Scientist: A glutamine on one of the target's helices sits in the middle of this site, touched by all three loops of a nanobody. The target is a DUF2922 domain-containing protein from Bacillaceae.

Target sequence: MAKVLELNFQAQDGTANVSIRNPKEPIDPVQVKAAMEQIIAANVLYSTKGELTGVIGARIIDRNTQEIEL

Starting nanobody: EVQLVESGGGLVQPGGSLRLSCVGSGRFTNATSLGWYRQAPGQEPEFLARIFALDITFYADSVKGRFTISRDLAKSTVYLQMDYLKPEDTAVYYCNAYNIRRKSEAWGQGTQVTVSS

Folding the sequences together gives this model.
């Protein structure tokens, strides 16, 4: 099943999320924080909420579904 | 301190492809993000693509789907694969490295890309 790494940032006018499909595993929390800090410093992601200003958090979304035969 | 050297530029016909390389004089670490920018004469520099830890990538809308950034940390090299090139892509292309731990930035001297028939 495909995993999504969701990065949640503080922005000037609210919050912003970035979703990474099929993140490179294993997902090391130290590397996630490093990536988020680098993304903030690079200031290359513009959103309707303005520039990114800080790290809020990150999570892995691993959605599984099973069809029920009727 | 890292010094950067770009290569792989040249003349290409519209619709063609080029692969740029940027070699660093020192090791790129997990604190280093790497990017590509371009500048046409009389224009402001334009962000194209950047690669971060975990190989997370961001692209400018103008090149998304046509350009691909990648890196090989063992070779201290970052690449830009450019497909479906257009005359509007004509510019000097620069690579950039930023080490967030050292708070140091480096730019290459640039490589010319010309898209013309």
């Amino acid at each position: 099943m495909a995993k999504v790494l969701e990065l949640n940032f503080q922005a000037q006018d609210g919050t912003a999320n970035v979703s990474i499909r099929n993140p490179k595993e294993p997902i090391d929390p130290v590397q996630v924080k490093a990536a988020m800090e680098q993304i903030i410093a690079a200031n290359v992601l513009y959103s309707t909420k303005g520039e990114l200003t800080g790290v809020i958090g990150a999570r892995i979304i691993d959605r599984n579904t099973q069809e029920i035969e009727l | 301190e890292v010094q950067l050297v770009e290569s792989g530029g040249g003349l290409v016909q519209p619709g063609g492809s080029l692969r740029l390389s940027c070699v660093g004089s020192g090791r790129f670490t997990n604190a280093t993000s790497l990017g590509w920018y371009r500048q046409a004469p009389g224009q402001e520099p334009e962000f194209l693509a950047r690669i971060f830890a975990l190989d997370i990538t961001f692209y400018a809308d103008s090149v998304k789907g046509r350009f691909t950034i990648s890196r090989d940390l063992a070779k201290s090299t970052v690449y830009l694969q450019m497909d479906y090139l257009k005359p509007e892509d004509t510019a000097v292309y620069y690579c950039n490295a930023y080490n967030i731990r050292r708070k140091s930035e480096a730019w290459g001297q640039g490589t010319q890309v010309t898209v013309s028939s």

Numbering runs sequentially along each chain, with no antibody scheme. How do the two fit together?

Colleague: All structures and binding effects here are computed predictions, not measurements. That glutamine, target Gln38, makes backbone hydrogen bonds with binder Asn30 and Ala53. The binder's CDR2 loop supplies most of the interface: Phe52, Ala53 and Leu54 lie against the helix, Ile56 and Phe58 reach nonpolar strand residues, and Asp55 forms a salt bridge with target Lys24.

Scientist: Taking that as the parent sequence, rate binder Phe52Ile as positive, negative or null for predicted affinity.

Colleague: Strongly negative, most likely. The phenylalanine rests against target Gln38, Ile39 and Ala42. Isoleucine trades Ala42 for Ala35, and contacts with target Val18, Ala41 and Val44 disappear elsewhere. The broad ring may help seat the surrounding interface.

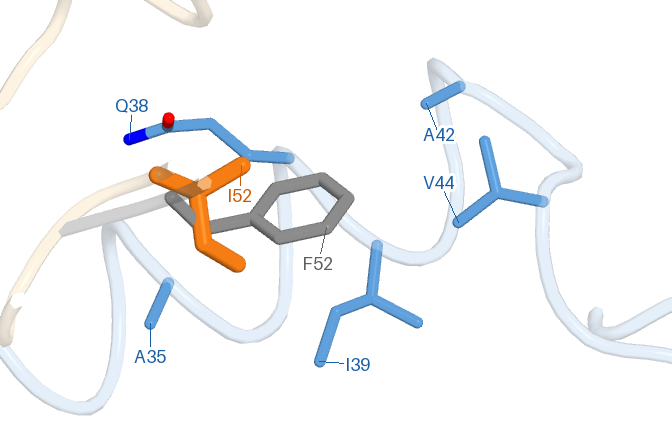
Phe52Ile near target Gln38, Ile39 and Ala42, with the old side chain gray, the new one orange and target residues blue. In every panel, a dashed line is a polar contact in that particular model; the text goes by what most predictions agree on, which may be fewer bonds.

Scientist: Should the Thr32Glu mutant bind worse than the parent sequence?

Colleague: No, it is predicted to bind about the same, and it is not kept. Either side chain at this CDR1 position only grazes target Gln38.

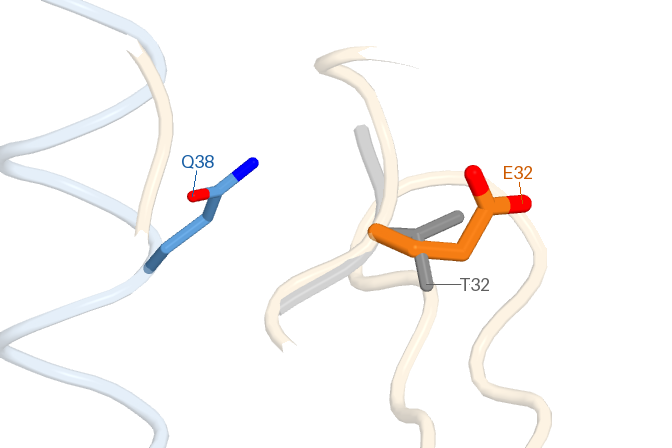
Thr32Glu beside target Gln38.

Scientist: Does Asn30Glu/Phe58Trp weaken binding?

Colleague: No, it strengthens predicted binding and becomes the parent sequence. In CDR1, Glu30 retains the backbone hydrogen bond to target Gln38 and adds contact with Gln31. Trp58 stays against target Val18 and Leu45 but gives up Ile39 and Val44, while binder Ile100 leaves target Ala41. The longer glutamate or the larger ring could be helping, but their effects are not separated.

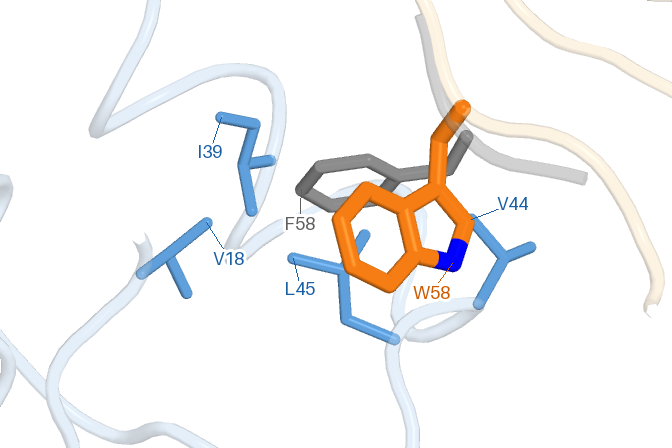
Phe58Trp among target Val18, Ile39, Val44 and Leu45.

Scientist: Should Trp58Glu/Tyr98Glu be considered a gain-of-binding mutant?

Colleague: No, it is predicted to lose a great deal. Trp58 covers target Val18 and Leu45, and Tyr98 in CDR3 touches target Ala41. The mutant cannot be placed reliably on the target, plausibly because acids suit those nonpolar surfaces poorly.

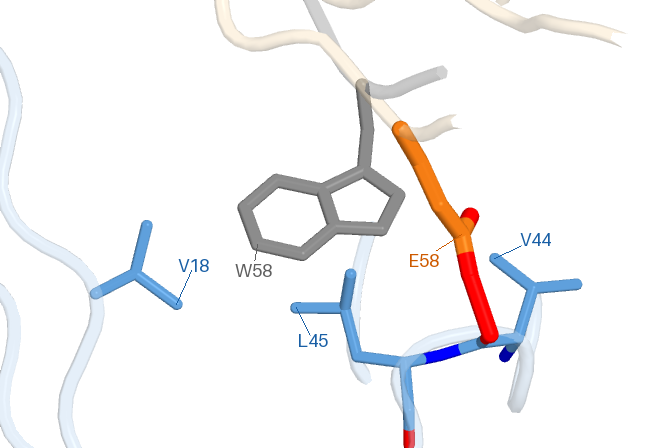
Trp58Glu with target Val18, Val44 and Leu45.

Scientist: Does Arg50Leu/Ala53Thr weaken or strengthen binding?

Colleague: It weakens modelled binding sharply. In the parent sequence, CDR2's Arg50 just brushes target Ala42, whereas Ala53 nestles against target Ala34 and Ala35. Branched threonine might crowd the helix, but the mutant has no trustworthy bound structure, and either replacement could be responsible.

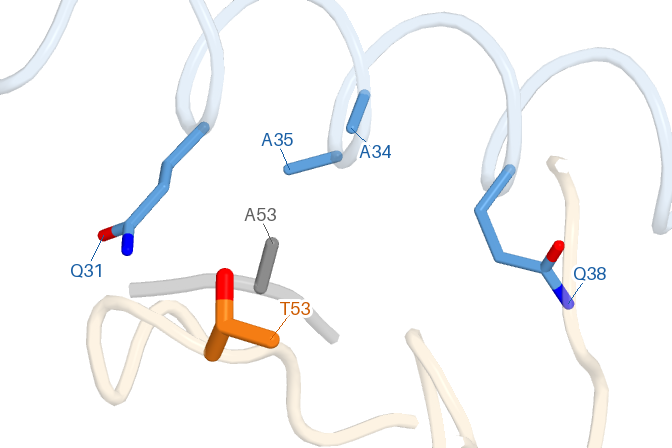
Ala53Thr near target Ala34, Ala35 and Gln38.

Scientist: Does Leu54Asn tend to improve or spoil binding?

Colleague: It is expected to spoil it badly. Leucine lies on target Gln31 and Val32, and with asparagine no convincing complex emerges. A shorter, polar amide probably cannot replace that hydrophobic packing.

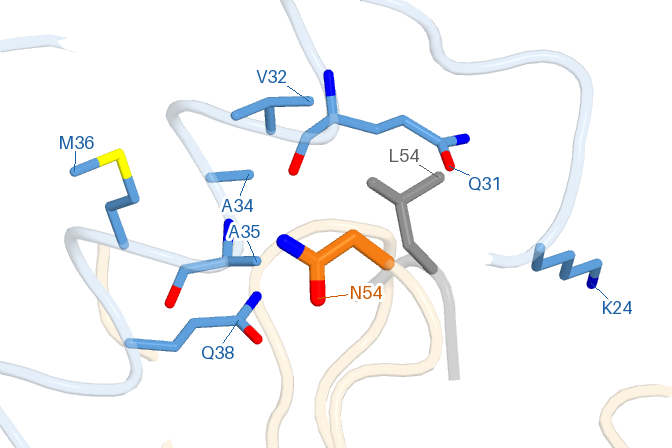
Leu54Asn, laid onto the parent's pose, near target Gln31, Val32 and Ala35.

Scientist: How does Asp55His rate for affinity: positive, negative or null?

Colleague: Very negative, by prediction. Histidine still touches Lys24 in a target loop, but the salt bridge is gone, and binder Ala53 loses target Ala34. The negative charge seems to matter more than contact alone.

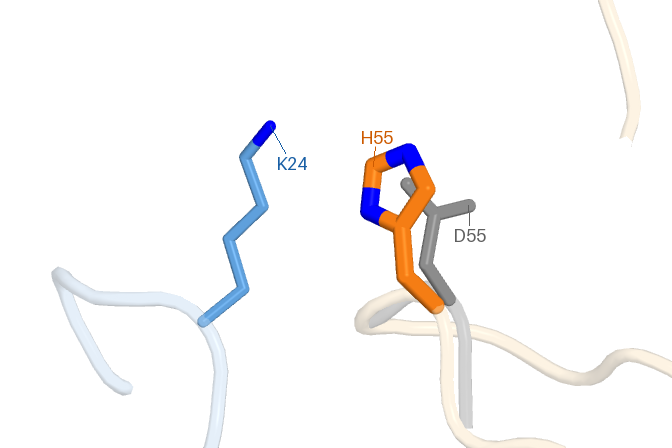
Asp55His beside target Lys24.

Scientist: In deciding what to keep, should we expect Ala31Ile/Ala53Met to bind worse than the parent sequence?

Colleague: Yes, the prediction is far worse. Ile31 in CDR1 loses alanine's faint touch on target Gln38. Met53 adds packing against target Gln31 and Gln38, and binder Ile56 gains target Ile39, but Asp55 no longer packs against target Lys24. Extra contacts need not mean a better fit, though this pair cannot tell us which replacement does the harm.

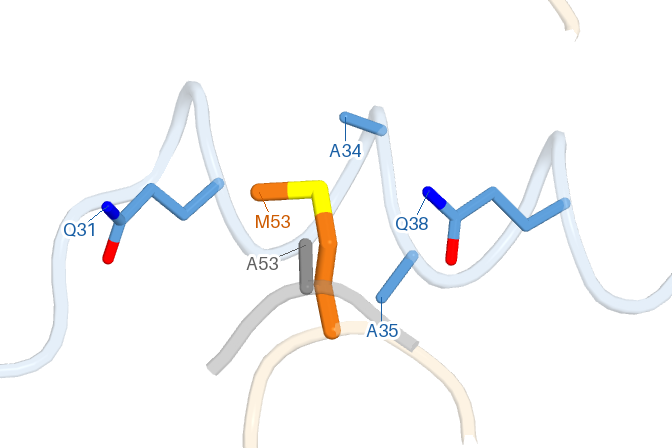
Ala53Met among target Gln31, Ala34, Ala35 and Gln38.

Scientist: Does Trp58Glu by itself weaken binding?

Colleague: Yes, computed binding falls steeply, and the binder has no dependable placement. This replacement is therefore damaging even with Tyr98 intact. The likely cost is exchanging a large ring on target Val18 and Leu45 for a charge that prefers water.

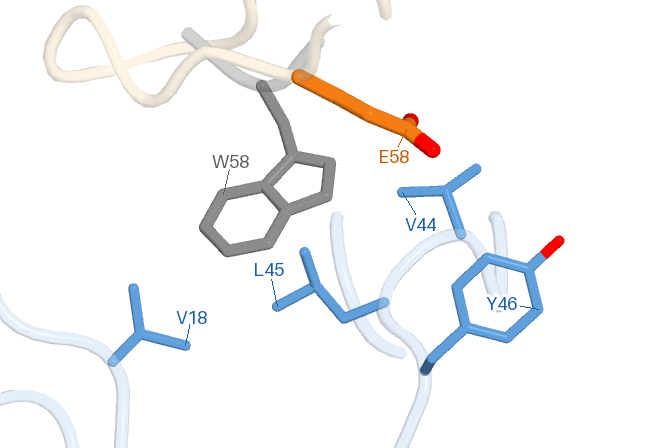
Trp58Glu near target Val18, Val44, Leu45 and Tyr46.

Scientist: Does Phe52Tyr/Trp58Met count as a gain of binding?

Colleague: No, it is a predicted loss. Tyr52 holds target Gln38 and Ile39 but loses Ala42, while Met58 keeps target Val18 and swaps Leu45 for Ile39. The added hydroxyl may fit poorly, or flexible methionine may cover the patch less well than a ring.

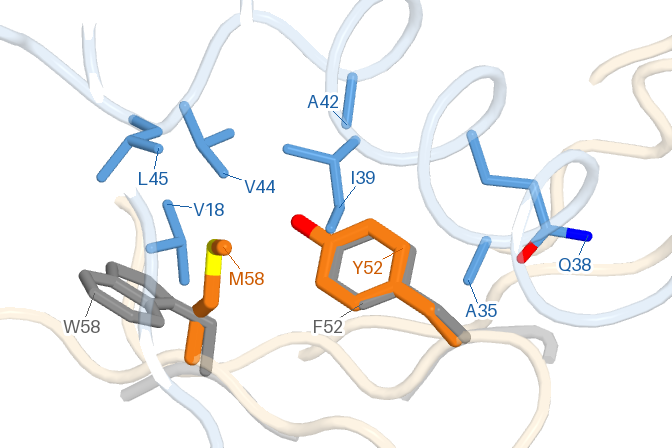
Phe52Tyr/Trp58Met with target Val18, Gln38, Ile39, Ala42 and Leu45.

Scientist: Is binding weakened or strengthened by Leu54His?

Colleague: Greatly weakened, in the prediction. As with asparagine, no reliable arrangement remains once leucine is taken off target Gln31 and Val32. Two polar side chains of different shapes fare alike, suggesting that this spot needs leucine's nonpolar character.

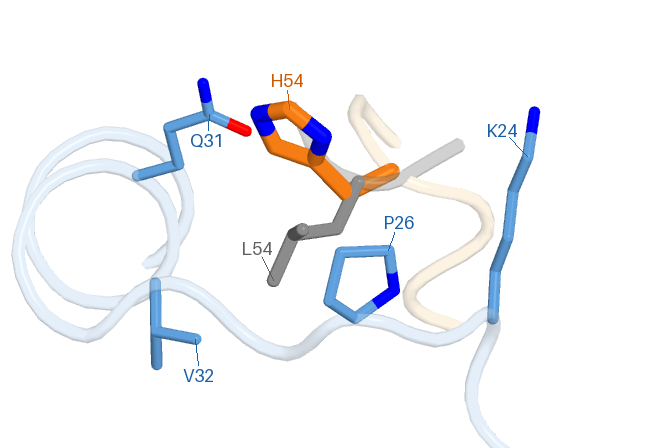
Leu54His near target Lys24, Pro26, Gln31 and Val32.

Scientist: Would Ala53Met alone improve or spoil binding?

Colleague: It severely spoils predicted binding, even without Ala31Ile. Methionine keeps the backbone hydrogen bond to target Gln38 and reaches Gln31. Binder Ala31 gains a backbone hydrogen bond to Gln38 and Ile100 regains target Ala41, yet Asp55 again loses its packing on target Lys24. Bulk so close to the helix may strain the loop's fit.

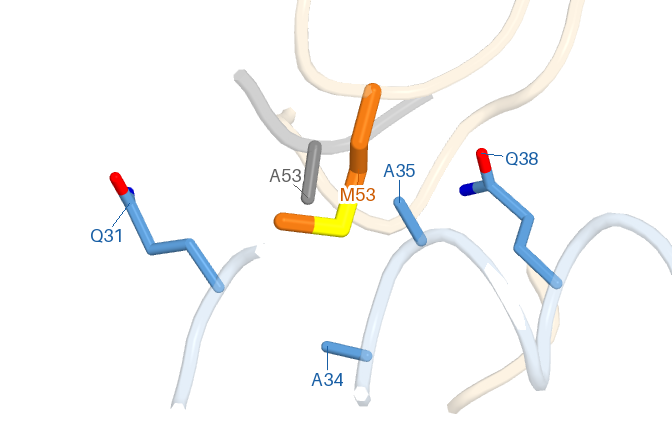
Ala53Met beside target Gln31, Ala34, Ala35 and Gln38.

Scientist: Rate Ala31Asp for predicted affinity: positive, negative or null.

Colleague: Positive, most likely, and it joins the parent sequence. Aspartate only skims target Gln38, just as alanine does, so the contacts do not explain the gain.

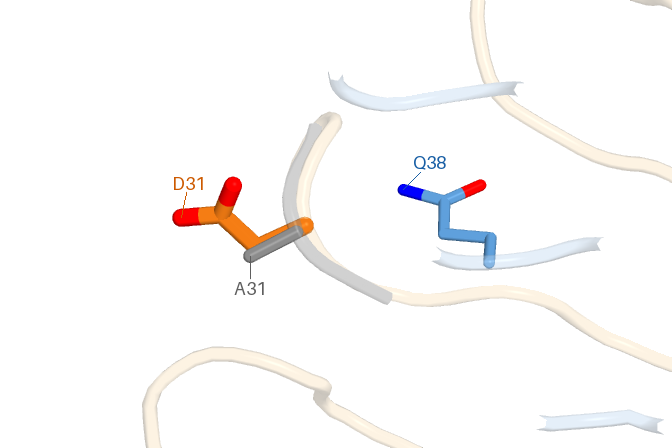
Ala31Asp beside target Gln38.

Scientist: Should Ser33Thr/Ile100Leu bind worse than this new parent sequence?

Colleague: Yes, much worse, as modelled. In CDR1, Thr33 hydrogen-bonds to target Gln38 where serine simply rests against it. In CDR3, Leu100 keeps target Glu37 but trades Gln38 for Ala41. Binder Trp58 also gains a hydrogen bond to the backbone of target Val44. Altered packing around Gln38 might be costly, but the contacts offer no clear explanation.

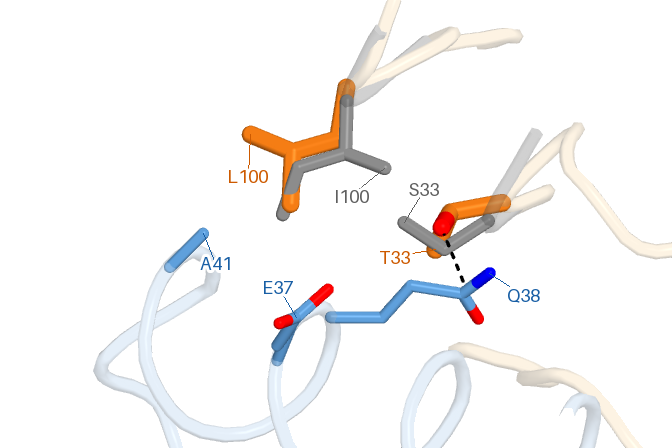
Ser33Thr/Ile100Leu with target Glu37, Gln38 and Ala41.

Scientist: Does Ala53Val/Arg101Lys weaken binding?

Colleague: Yes, by a large predicted margin. Val53 adds packing on target Gln31 and Gln38, while binder Ser33 loses Gln38 and Ile100 picks up target Ala41. In CDR3, Arg101 has a salt bridge to target Glu37, whereas lysine makes no lasting contact. Crowding at position 53, the missing bridge, or both could account for it.

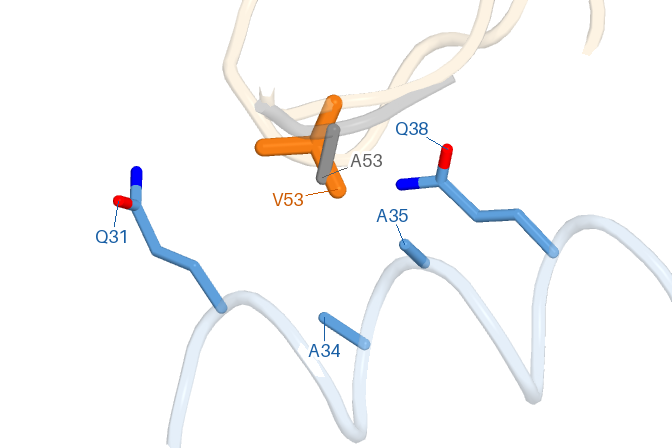
Ala53Val among target Gln31, Ala34, Ala35 and Gln38.

Scientist: Is Thr29Asn a gain-of-binding replacement?

Colleague: No, it is predicted to be neutral, so threonine stays. Neither residue at this CDR1 position touches the target consistently.

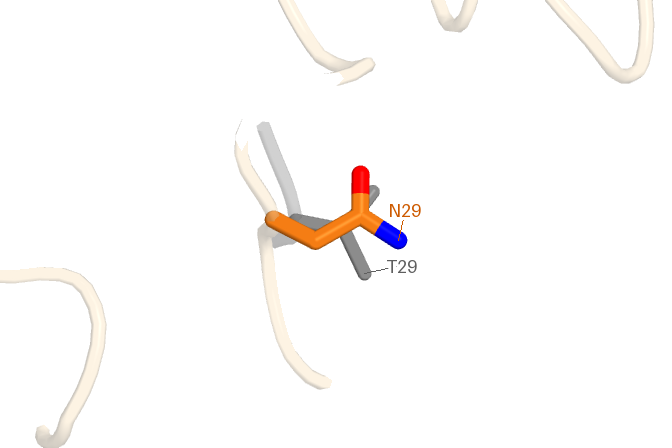
Thr29Asn, with no target residue near enough to draw.

Scientist: Does Ile56Arg/Ile100Arg weaken or strengthen binding?

Colleague: It weakens computed binding greatly, leaving the complex uncertain. Ile56 normally meets target Ile20, and Ile100 lies along target Glu37 and Gln38. A long, charged arginine seems especially ill suited to the hydrophobic strand residue, though neither replacement is tested alone.

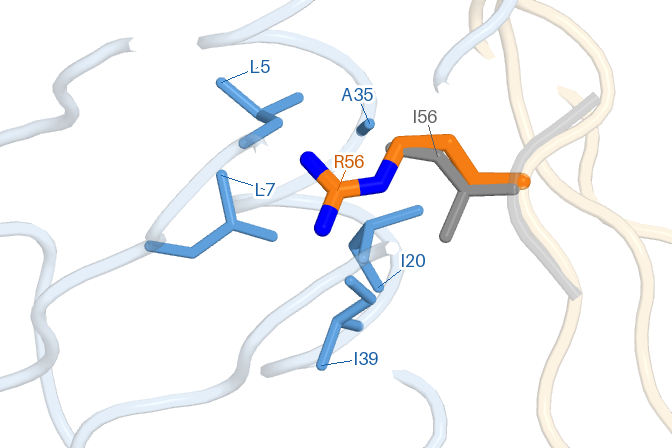
Ile56Arg, laid onto the parent's pose, near target Leu5, Leu7, Ile20 and Ile39.

Scientist: Does Tyr98Asp tend to improve or spoil binding?

Colleague: It is expected to improve it, and it enters the parent sequence. Tyrosine's contact with target Ala41 vanishes, aspartate finds no stable partner, and binder Ile100 comes off target Gln38. Those losses do not account for the improvement, but they suggest the ring is dispensable.

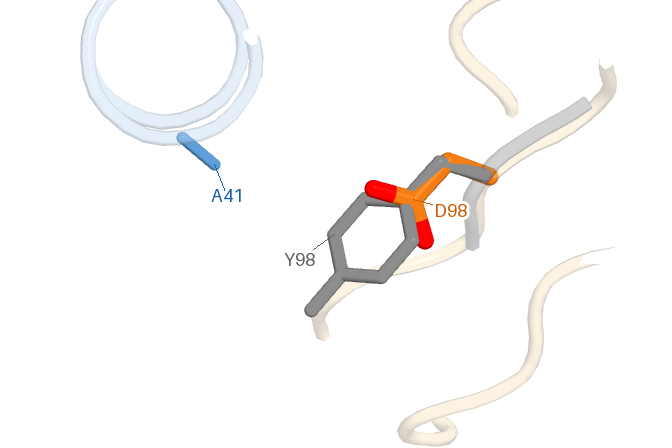
Tyr98Asp beside target Ala41.

Scientist: On this background, is Phe52Ile positive, negative or null for affinity?

Colleague: Strongly negative again, by prediction. Isoleucine keeps target Ala35, Gln38 and Ile39 but misses Ala42. Binder Trp58 gains target Ile39, Ile100 shifts from target Glu37 to Gln38 and Ala41, and Asp55 loses packing on target Lys24. Binder Arg71 no longer sits near that lysine's like charge, but any relief appears insufficient. Both backgrounds point to a need for phenylalanine's reach along the helix.

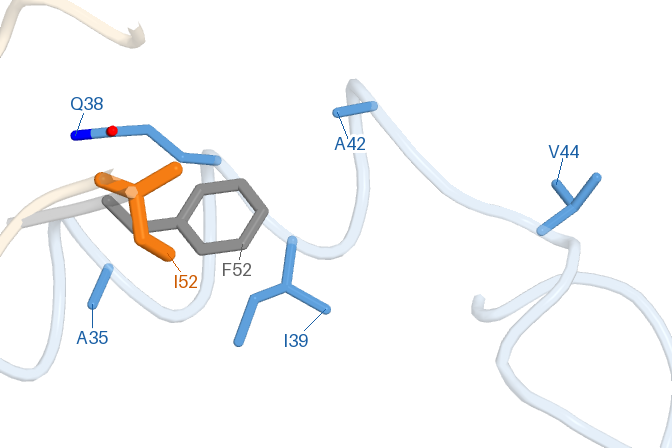
Phe52Ile near target Ala35, Gln38, Ile39 and Ala42.

Scientist: Which design comes out best overall?

Colleague: The one carrying Asn30Glu/Ala31Asp/Phe58Trp/Tyr98Asp. It is predicted to bind far better than the starting nanobody, with a confidently modelled interface.

Its sequence: EVQLVESGGGLVQPGGSLRLSCVGSGRFTEDTSLGWYRQAPGQEPEFLARIFALDITWYADSVKGRFTISRDLAKSTVYLQMDYLKPEDTAVYYCNADNIRRKSEAWGQGTQVTVSS

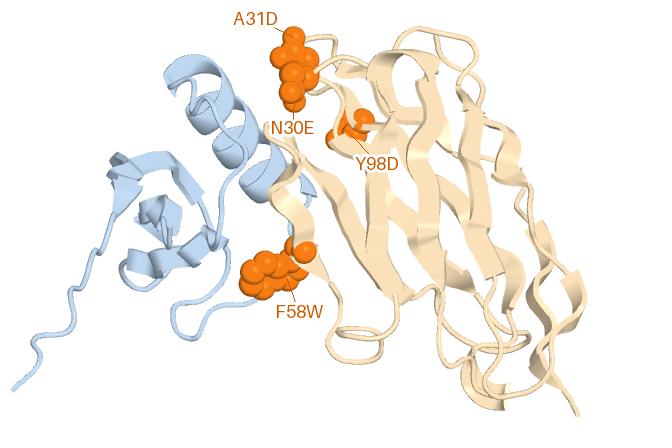
The whole final complex, with the target pale blue, the binder pale orange and the side chains of Asn30Glu/Ala31Asp/Phe58Trp/Tyr98Asp as orange spheres.

Scientist: So what does this target want from a binder?

Colleague: The predictions favor a closely fitted, mostly hydrophobic CDR2. That means phenylalanine at 52 spanning the target helix from Ala35 to Ala42, a small alanine at 53, leucine at 54 against target Gln31 and Val32, and probably a nonpolar residue at 56 on target Ile20. Position 58 suits an aromatic ring, which in the best design lies on target Val44 and Leu45. The polar anchors are an acid at 55 for target Lys24 and backbone hydrogen bonds from 30 and 53 to target Gln38.

Around the rim, the predictions favor aspartate at binder positions 31 and 98, for reasons the contacts leave open, and glutamate at 30 when paired with tryptophan at 58. Acid is no general remedy, since it does nothing at 32 and is harmful at 58. They argue against enlarging Ala53, making Leu54 polar, or removing the ring at 52 or the charge at 55. Even conservative changes around target Gln38, such as Ser33Thr/Ile100Leu, can cost predicted binding despite adding hydrogen bonds.